User: I have a nanobody designed against a bacterial GIY-YIG domain-containing protein.

Target sequence: MPDKNWSSYLLKCSDGSLYCGVTKNMENRLIKHNEGTASKDTRSRLPVKLAAIKGDFTKREAFHLEYQIKNTPTHKKIATLNDWKPEN

Starting nanobody: QVQLVESGGGLVQAGDSLRLSCAASGRISSNSIMGWFRQALGKEREFVAVIIGNKVQAYYTDSVKGRFTISRDNAKNTVYLQMNSLKPEDTAVYYCARLLGYDVDPGYKSSGYHYWGQGTQVTVSS

Predicted starting complex, target first:
């Protein structure tokens, strides 16, 4: 059975934009973002705060959701994360 | 399968403290979203607190900020809610939960949770 320890998350950046990522450890990942060592996108828009998270996913599920959110307009990203369900 | 068992509730006076415990039967990963909810008589179940990770990502409903502290002990596979300066409006059945997701700013409903405990009654008399 694939591990279900992945999460998809949204960060609120300093400019009001939403950054989407995936992780197995949200606490560490948020620290790395705010240290400026996680992504070019967030480094130019610090500080970042967690806006939403959804977990208990396999790696495949988390990356699938990330892909869908990245193709979604900003004002719909949180709703997309919240309404998304893994395939059975 | 994860089972959640709450304990530590009881009858106390306003201003008292209680600590609730939530023991999980299965391992909780470092990325698990664990929370506390409560339901007062005649009201809907409401969010109280959530913890993600061990130290830095705890979030609270406004009415309990500064009074309640959520924490977890991974070695004991247990989540805690320390409740200080209790008020009569804190009277409710308190439920531990493992949540699928959490919205920080809008206070999104907890419709994505996977597992609930049976609840523990907290009664605060004036």
């Amino acid at each position: 059975m694939p591990d279900k320890n992945w999460s998809s998350y949204l960060l609120k950046c300093s400019d009001g934009s939403l950054y989407c990522g995936v992780t197995k450890n949200m606490e560490n990942r948020l620290i790395k973002h705010n240290e400026g060592t996680a992504s070019k996108d967030t480094r130019s828009r610090l500080p970042v705060k967690l806006a939403a998270i959804k977990g208990d996913f396999t790696k495949r599920e988390a990356f699938h959701l990330e892909y869908q959110i990245k193709n979604t307009p900003t004002h719909k990203k949180i709703a997309t994360l919240n309404d998304w369900k893994p395939e059975n | 399968q994860v089972q959640l068992v709450e304990s530590g509730g009881g009858l106390v006076q306003a201003g008292d403290s209680l600590r609730l415990s939530c023991a999980a039967s299965g391992r909780i990963s470092s990325n698990s979203i664990m929370g506390w909810f409560r339901q007062a008589l005649g009201k809907e179940r409401e969010f109280v607190a959530v913890i993600i990770g061990n130290k830095v990502q705890a979030y609270y409903t406004d009415s309990v900020k500064g009074r309640f502290t959520i924490s977890r002990d991974n070695a004991k596979n247990t989540v805690y809610l320390q409740m200080n300066s209790l008020k009569p409006e804190d009277t409710a059945v308190y439920y531990c939960a493992r949540l699928l997701g959490y919205d920080v700013d809008p206070g999104y409903k907890s419709s994505g949770y996977h597992y609930w405990g049976q609840g523990t009654q907290v009664t605060v008399s004036s």

How does it sit?

Reply: In CDR1, Asn31 hydrogen-bonds to target Ser7 and the backbone of target Thr23 and Met26. CDR2 lies against the target helix carrying Met26, Glu27 and Leu30. CDR3 pairs backbone to backbone with target Ala51, Ile53 and Gly55, and its Arg98 forms a salt bridge with target Asp56. Numbering is sequential along each chain, not an antibody scheme.

Every structure and every effect on binding here comes from computation, not experiment. Each step is compared with the reference, the best design so far.

User: The first mutation is Q57I, in CDR2, where Gln57 rests on target Met26 and Leu30. What happens?

Reply: It is predicted to improve binding and becomes the reference. Ile57 keeps those contacts and adds target Glu27. A branched hydrocarbon probably suits this greasy helix surface better than a polar amide.

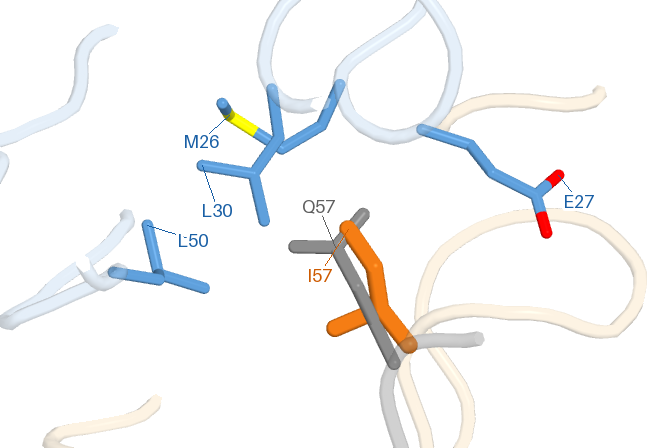
Q57I beside target Met26, Glu27, Leu30 and Leu50, with the old side chain gray, the new one orange and target residues blue. Dashes in these pictures mark polar contacts in a single prediction; the discussion ignores those that don't recur across predictions.

User: And K55G? The backbone of Lys55, in CDR2, hydrogen-bonds to target Glu27.

Reply: That is a predicted loss, so Lys55 stays. The glycine only grazes target Glu27, without the bond. In this version of the loop, extra flexibility may let the backbone drift.

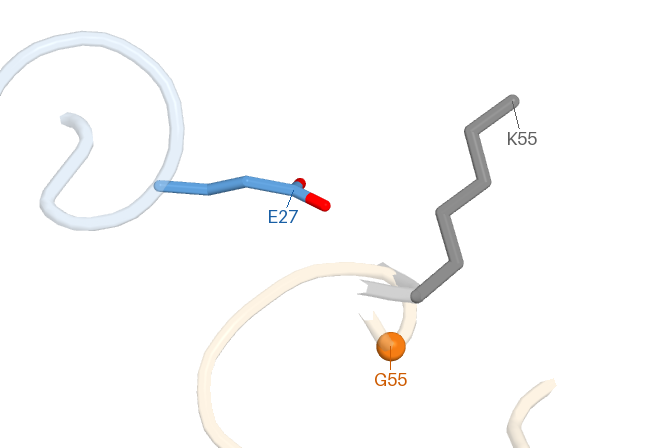
K55G with target Glu27.

User: Next is R27W+N31D+G53F+L99I. Binder Arg27 has no lasting contact, Asn31 bonds to target Ser7, Thr23 and Met26, and Gly53 and Leu99 brush target Glu27 and Asp56 respectively.

Reply: The set is predicted to impair binding greatly and is dropped. No reliable pose emerges. Aspartate lacks Asn31's hydrogen-bond donor, and phenylalanine may crowd the helix, but neither can be singled out.

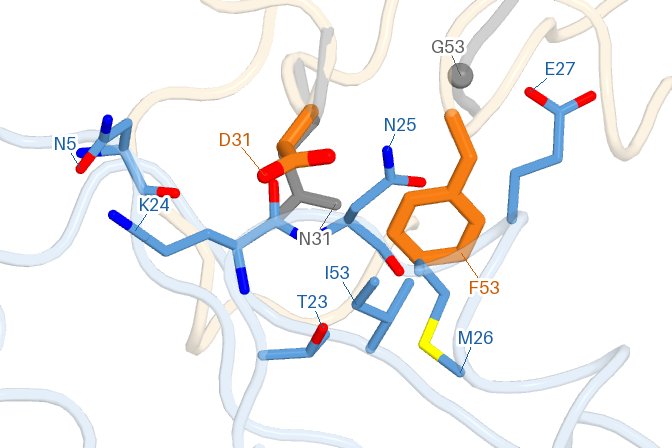
N31D and G53F laid onto the earlier pose, near target Asn5, Thr23 through Glu27, and Ile53.

User: What about S32H+G53N+N54Y+K55N? Ser32 skims target Asp56, Gly53 skims target Glu27, and Asn54 and Lys55 bond to that glutamate through their backbones.

Reply: The predicted loss is large, and the reference stands. The binder's placement becomes uncertain. Replacing consecutive CDR2 residues could distort the turn that holds target Glu27.

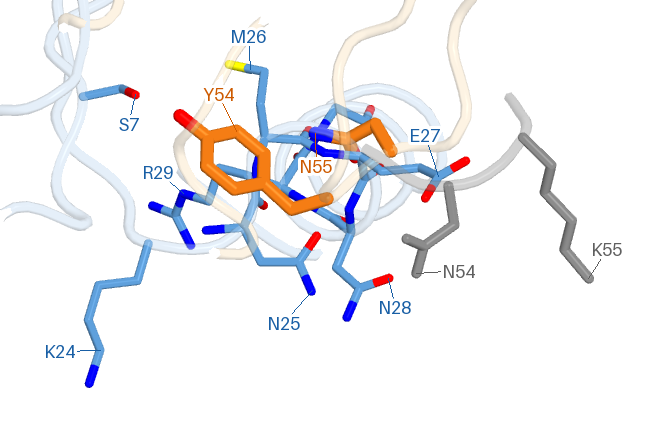
N54Y and K55N superposed on the earlier pose, with target Ser7 and Lys24 through Leu30.

User: Now V56S+G101F+Y102F. Val56 contacts target Glu27 and bonds to it by its backbone. In CDR3, Gly101 hardly reaches target Ile53 and Lys54, while Tyr102 pairs with the backbone of target Ile53.

Reply: This is a predicted gain, and all three mutations carry forward. Ser56 adds a side-chain hydrogen bond to target Glu27. Phe101 lies against target Ala52, Lys54, Leu81 and Asn82, and Phe102 keeps the backbone pairing. Binder Ser111 replaces Asp103 in bonding to target Asn82, and Leu100 meets target Asp56. The ring filling empty space and the hydroxyl meeting a carboxylate are both plausible contributors.

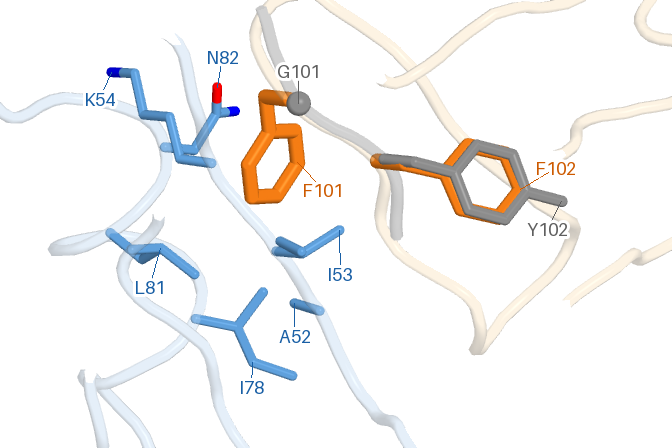
G101F and Y102F among target Ala52, Ile53, Lys54, Ile78, Leu81 and Asn82.

User: How does N54I+P106D+Y108G+H114N fare? Asn54 has its backbone bond to target Glu27, and the others, all in CDR3, have no stable contact in the reference.

Reply: Together they are predicted to improve binding, making this the new reference. Ile54 keeps the backbone bond and the others remain off the target, so the contacts do not explain the gain.

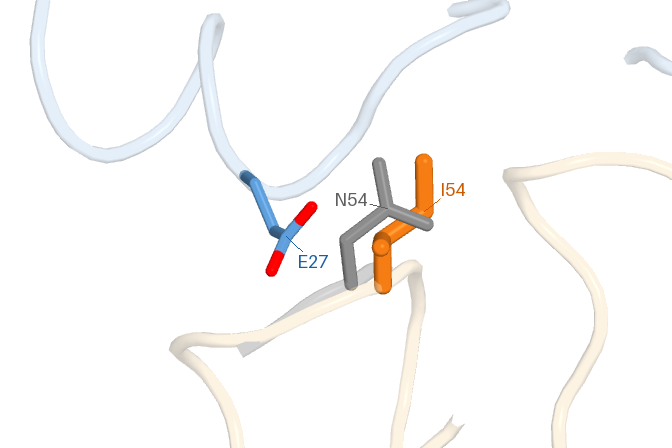
N54I next to target Glu27.

User: Then Y59R, where CDR2's Tyr59 lightly touches target Leu50?

Reply: Binding is predicted to weaken, so the tyrosine remains. Arg59 finds no lasting partner. A flexible, charged chain is probably a poorer neighbor for leucine than a ring is.

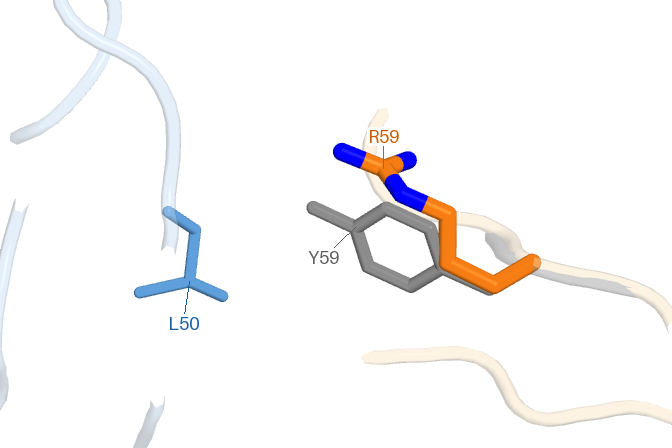
Y59R near target Leu50.

User: Consider R98Y+F101Y+V104G, all in CDR3. Arg98 makes the salt bridge, Phe101 fills the patch by target Leu81, and Val104 sits on target Leu50 and Ala51, pairing with the latter's backbone.

Reply: A large loss is predicted, and the set is discarded. There is no dependable pose. Tyrosine cannot replace arginine's charge and glycine removes valine's packing, so either might contribute.

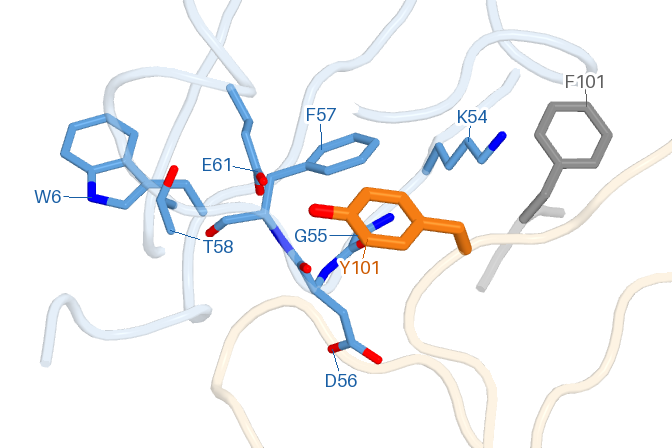
F101Y placed on the earlier pose, with target Trp6, Lys54 through Thr58, and Glu61.

User: What does S32W do? Ser32, in CDR1, now has no persistent target contact.

Reply: Predicted binding is essentially unchanged, and Ser32 is kept. Tryptophan makes no lasting contact either. Neighboring Asn31 trades its bonds to target Ser7 and Met26 for one to the backbone of target Asn5, suggesting some freedom in its partners.

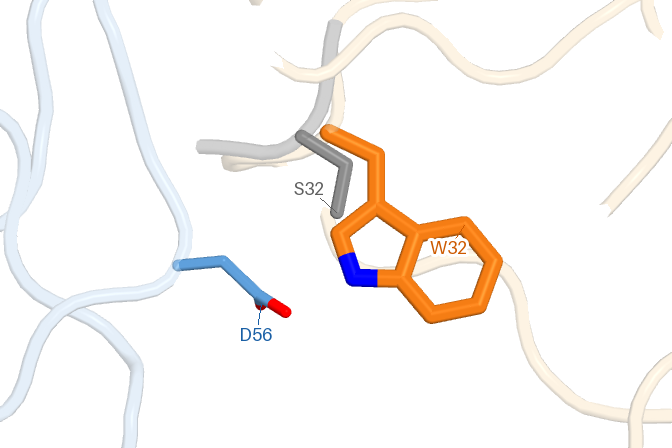
S32W with target Asp56.

User: Next comes S29R+G53N+I54L+F102K. Ser29 leans on target Asn5, Gly53 grazes target Glu27, and the backbones of Ile54 and Phe102 bond to target Glu27 and Ile53 respectively.

Reply: These are predicted to impair binding severely, and none is retained. With every CDR altered and no trustworthy pose, the cause is unresolved.

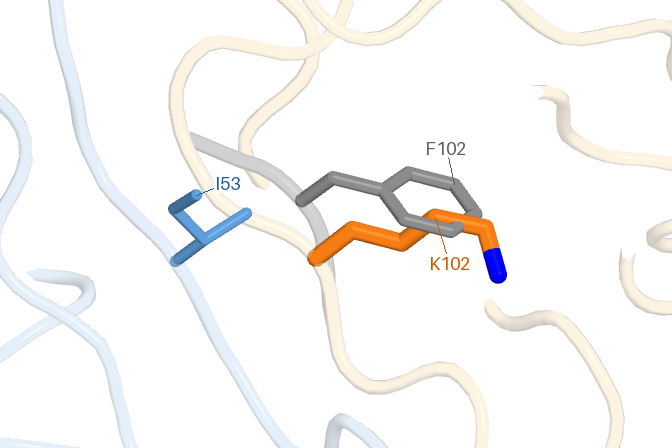
F102K beside target Ile53.

User: And L100G? Leu100, in CDR3, pairs with the backbone of target Gly55.

Reply: The prediction is neutral, leaving Leu100 in place. Glycine makes the same bond, so the main chain appears to do the work here.

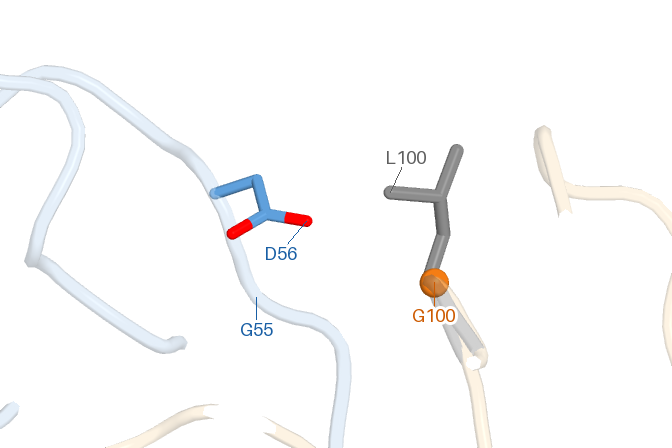
L100G with target Gly55 and Asp56.

User: How about N31D+I33M+V104M? Asn31 bonds to target Ser7 and Met26 and contacts target Lys24 and Asn25. Ile33 rests on target Ile53, and Val104 on target Leu50 and Ala51.

Reply: That brings a large predicted loss, so the reference holds. Both methionines preserve the old contacts, but Asp31 disengages and binder Ile52 leaves target Met26. Aspartate cannot donate hydrogen bonds as the amide does, which makes it a suspect, though it is not tested alone.

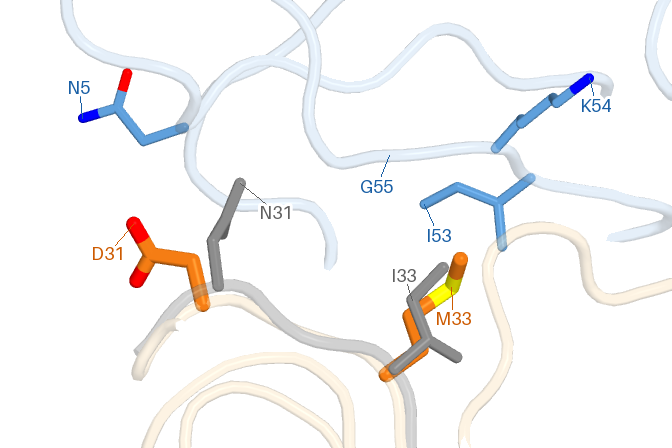
N31D and I33M, with the old binder laid onto the new pose, near target Asn5, Ile53, Lys54 and Gly55.

User: F102Y restores the starting residue where Phe102 pairs with target Ile53. Does it matter?

Reply: No real change is predicted, and Phe102 stays. The backbone bond persists with either ring. This suggests that the earlier gain from V56S+G101F+Y102F comes from one or both of the other mutations.

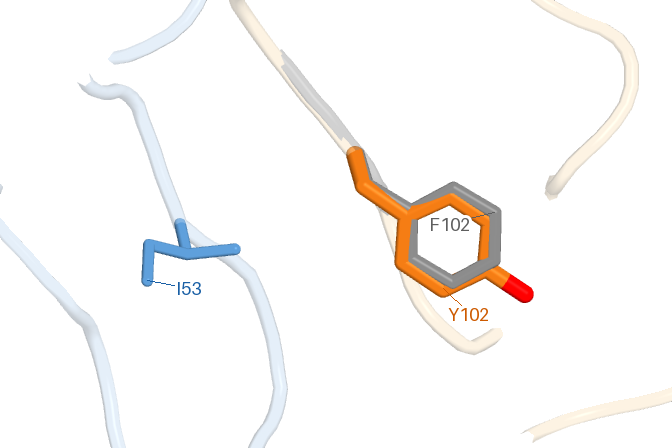
F102Y alongside target Ile53.

User: Now G53P+R98V+F102R. Gly53 sits just off target Glu27, Arg98 bridges to target Asp56, and Phe102 bonds to target Ile53.

Reply: Binding is predicted to suffer heavily, and the set is left behind. The model cannot settle on a pose. Proline could strain CDR2, valine cannot form the salt bridge, and arginine replaces a CDR3 ring, but their effects are inseparable.

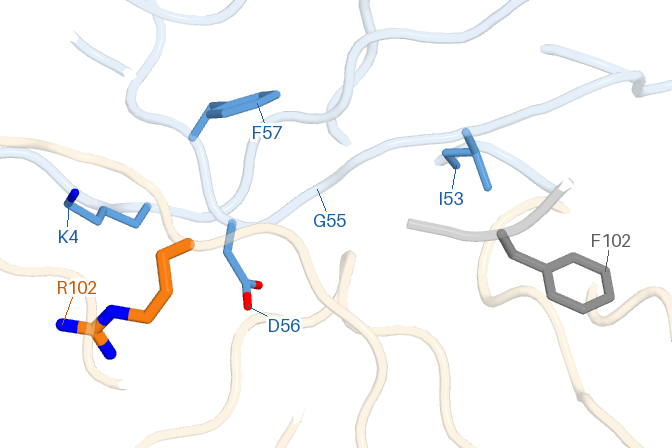
F102R overlaid on the earlier pose, with target Lys4, Ile53, Gly55, Asp56 and Phe57.

User: What of I57V+Y59N+S111R? Ile57 covers target Met26, Glu27 and Leu30, Tyr59 brushes target Leu50, and Ser111, in CDR3, no longer holds a steady contact.

Reply: The result is a large predicted loss, so nothing carries forward. Val57 only skims target Leu30 and Leu50, and Asn59 and Arg111 have no stable partners, although Ser56 gains packing against target Glu27. Smaller CDR2 side chains probably leave the hydrophobic surface poorly covered.

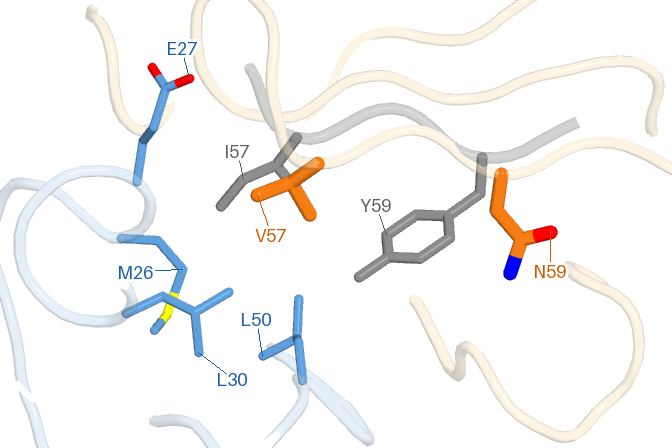
I57V and Y59N facing target Met26, Glu27, Leu30 and Leu50.

User: And L100F, at the leucine whose backbone bonds to target Gly55?

Reply: Predicted binding stays level, and the reference is unchanged. Phenylalanine keeps the bond and adds contact with target Asp56, but a ring presumably gains little against a carboxylate.

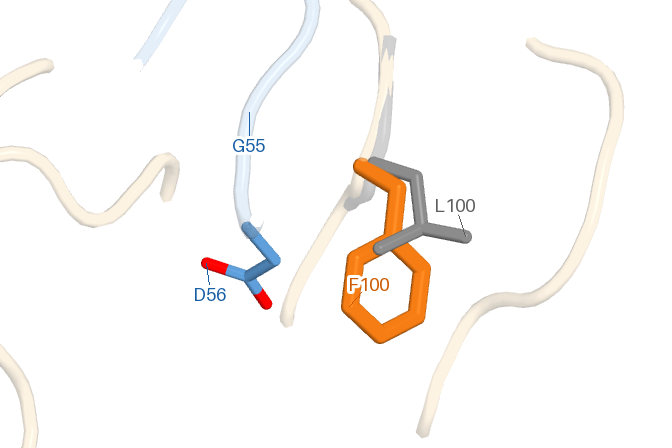
L100F by target Gly55 and Asp56.

User: What does G53N do alone, where Gly53 scarcely touches target Glu27?

Reply: It is predicted to impair binding, so glycine stays. Asn53 does bond to target Asn25 and the backbone of target Met26, and it contacts target Glu27. However, binder Ile52 loses target Met26, and Asn31 swaps its bonds to target Ser7 and Met26 for the backbones of target Asn5 and Lys24. The added side chain seems to displace its neighbors, costing more than its own bonds provide.

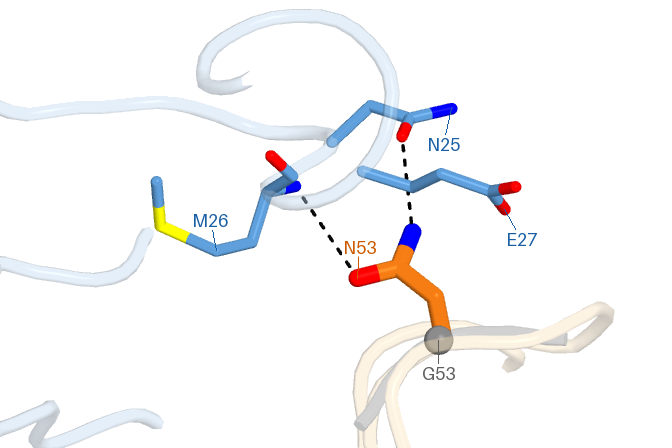
G53N against target Asn25, Met26 and Glu27.

User: Then M34I+K55G+L100G+F101Y? Met34, in CDR1, is off the target. Lys55 and Leu100 bond by their backbones to target Glu27 and Gly55 respectively, and Phe101 lies in the patch by target Leu81.

Reply: No appreciable change is predicted, and the reference is retained. Ile34 stays off the target, both glycines keep the backbone bonds, and Tyr101 packs as phenylalanine does. K55G alone loses its bond in the earlier design, so its cost apparently depends on the surrounding residues.

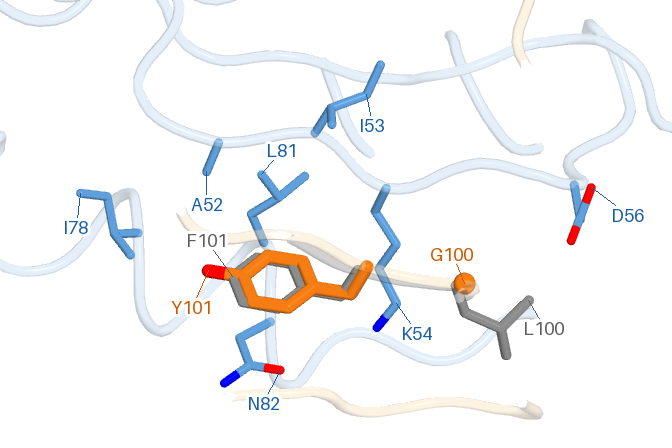
F101Y and L100G with target Ala52, Ile53, Lys54, Asp56, Ile78, Leu81 and Asn82.

User: Which design is best overall?

Reply: The one carrying N54I+V56S+Q57I+G101F+Y102F+P106D+Y108G+H114N. It shows a large predicted gain over the start, with a confidently modelled interface.

Final nanobody: QVQLVESGGGLVQAGDSLRLSCAASGRISSNSIMGWFRQALGKEREFVAVIIGIKSIAYYTDSVKGRFTISRDNAKNTVYLQMNSLKPEDTAVYYCARLLFFDVDDGGKSSGYNYWGQGTQVTVSS

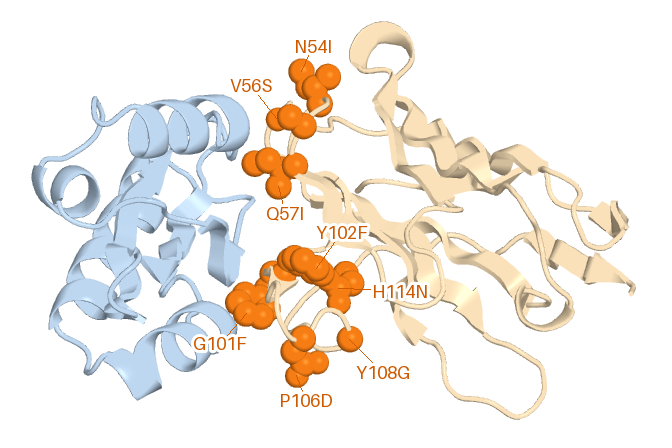
The whole final complex, with the target pale blue, the binder pale orange and side chains that differ from the start as orange spheres.

User: So what does this target want from a binder?

Reply: The predictions favor hydrophobic cover on its helix, with binder Ile57 over target Met26 and Leu30, Ile52 on target Met26 and Ile53, and Tyr59 near target Leu50. Target Glu27 takes backbone bonds from binder residues 54 to 56, plus the Ser56 hydroxyl.

Along the target strand, they favor backbone pairing through binder positions 100, 102 and 104. Position 100 tolerates glycine, leucine or phenylalanine, and 102 takes phenylalanine or tyrosine. An aromatic ring at 101 fills the patch by target Ala52 and Leu81. The Asn31 amide and the Arg98 salt bridge to target Asp56 look worth keeping, though both are changed only alongside other mutations.

The predictions argue against a side chain at binder position 53, arginine at 59, and glycine at 55 unless the backbone bond survives. Less certainly, they disfavor aspartate at 31, a positive charge at 102, and shrinking 57 and 59 together.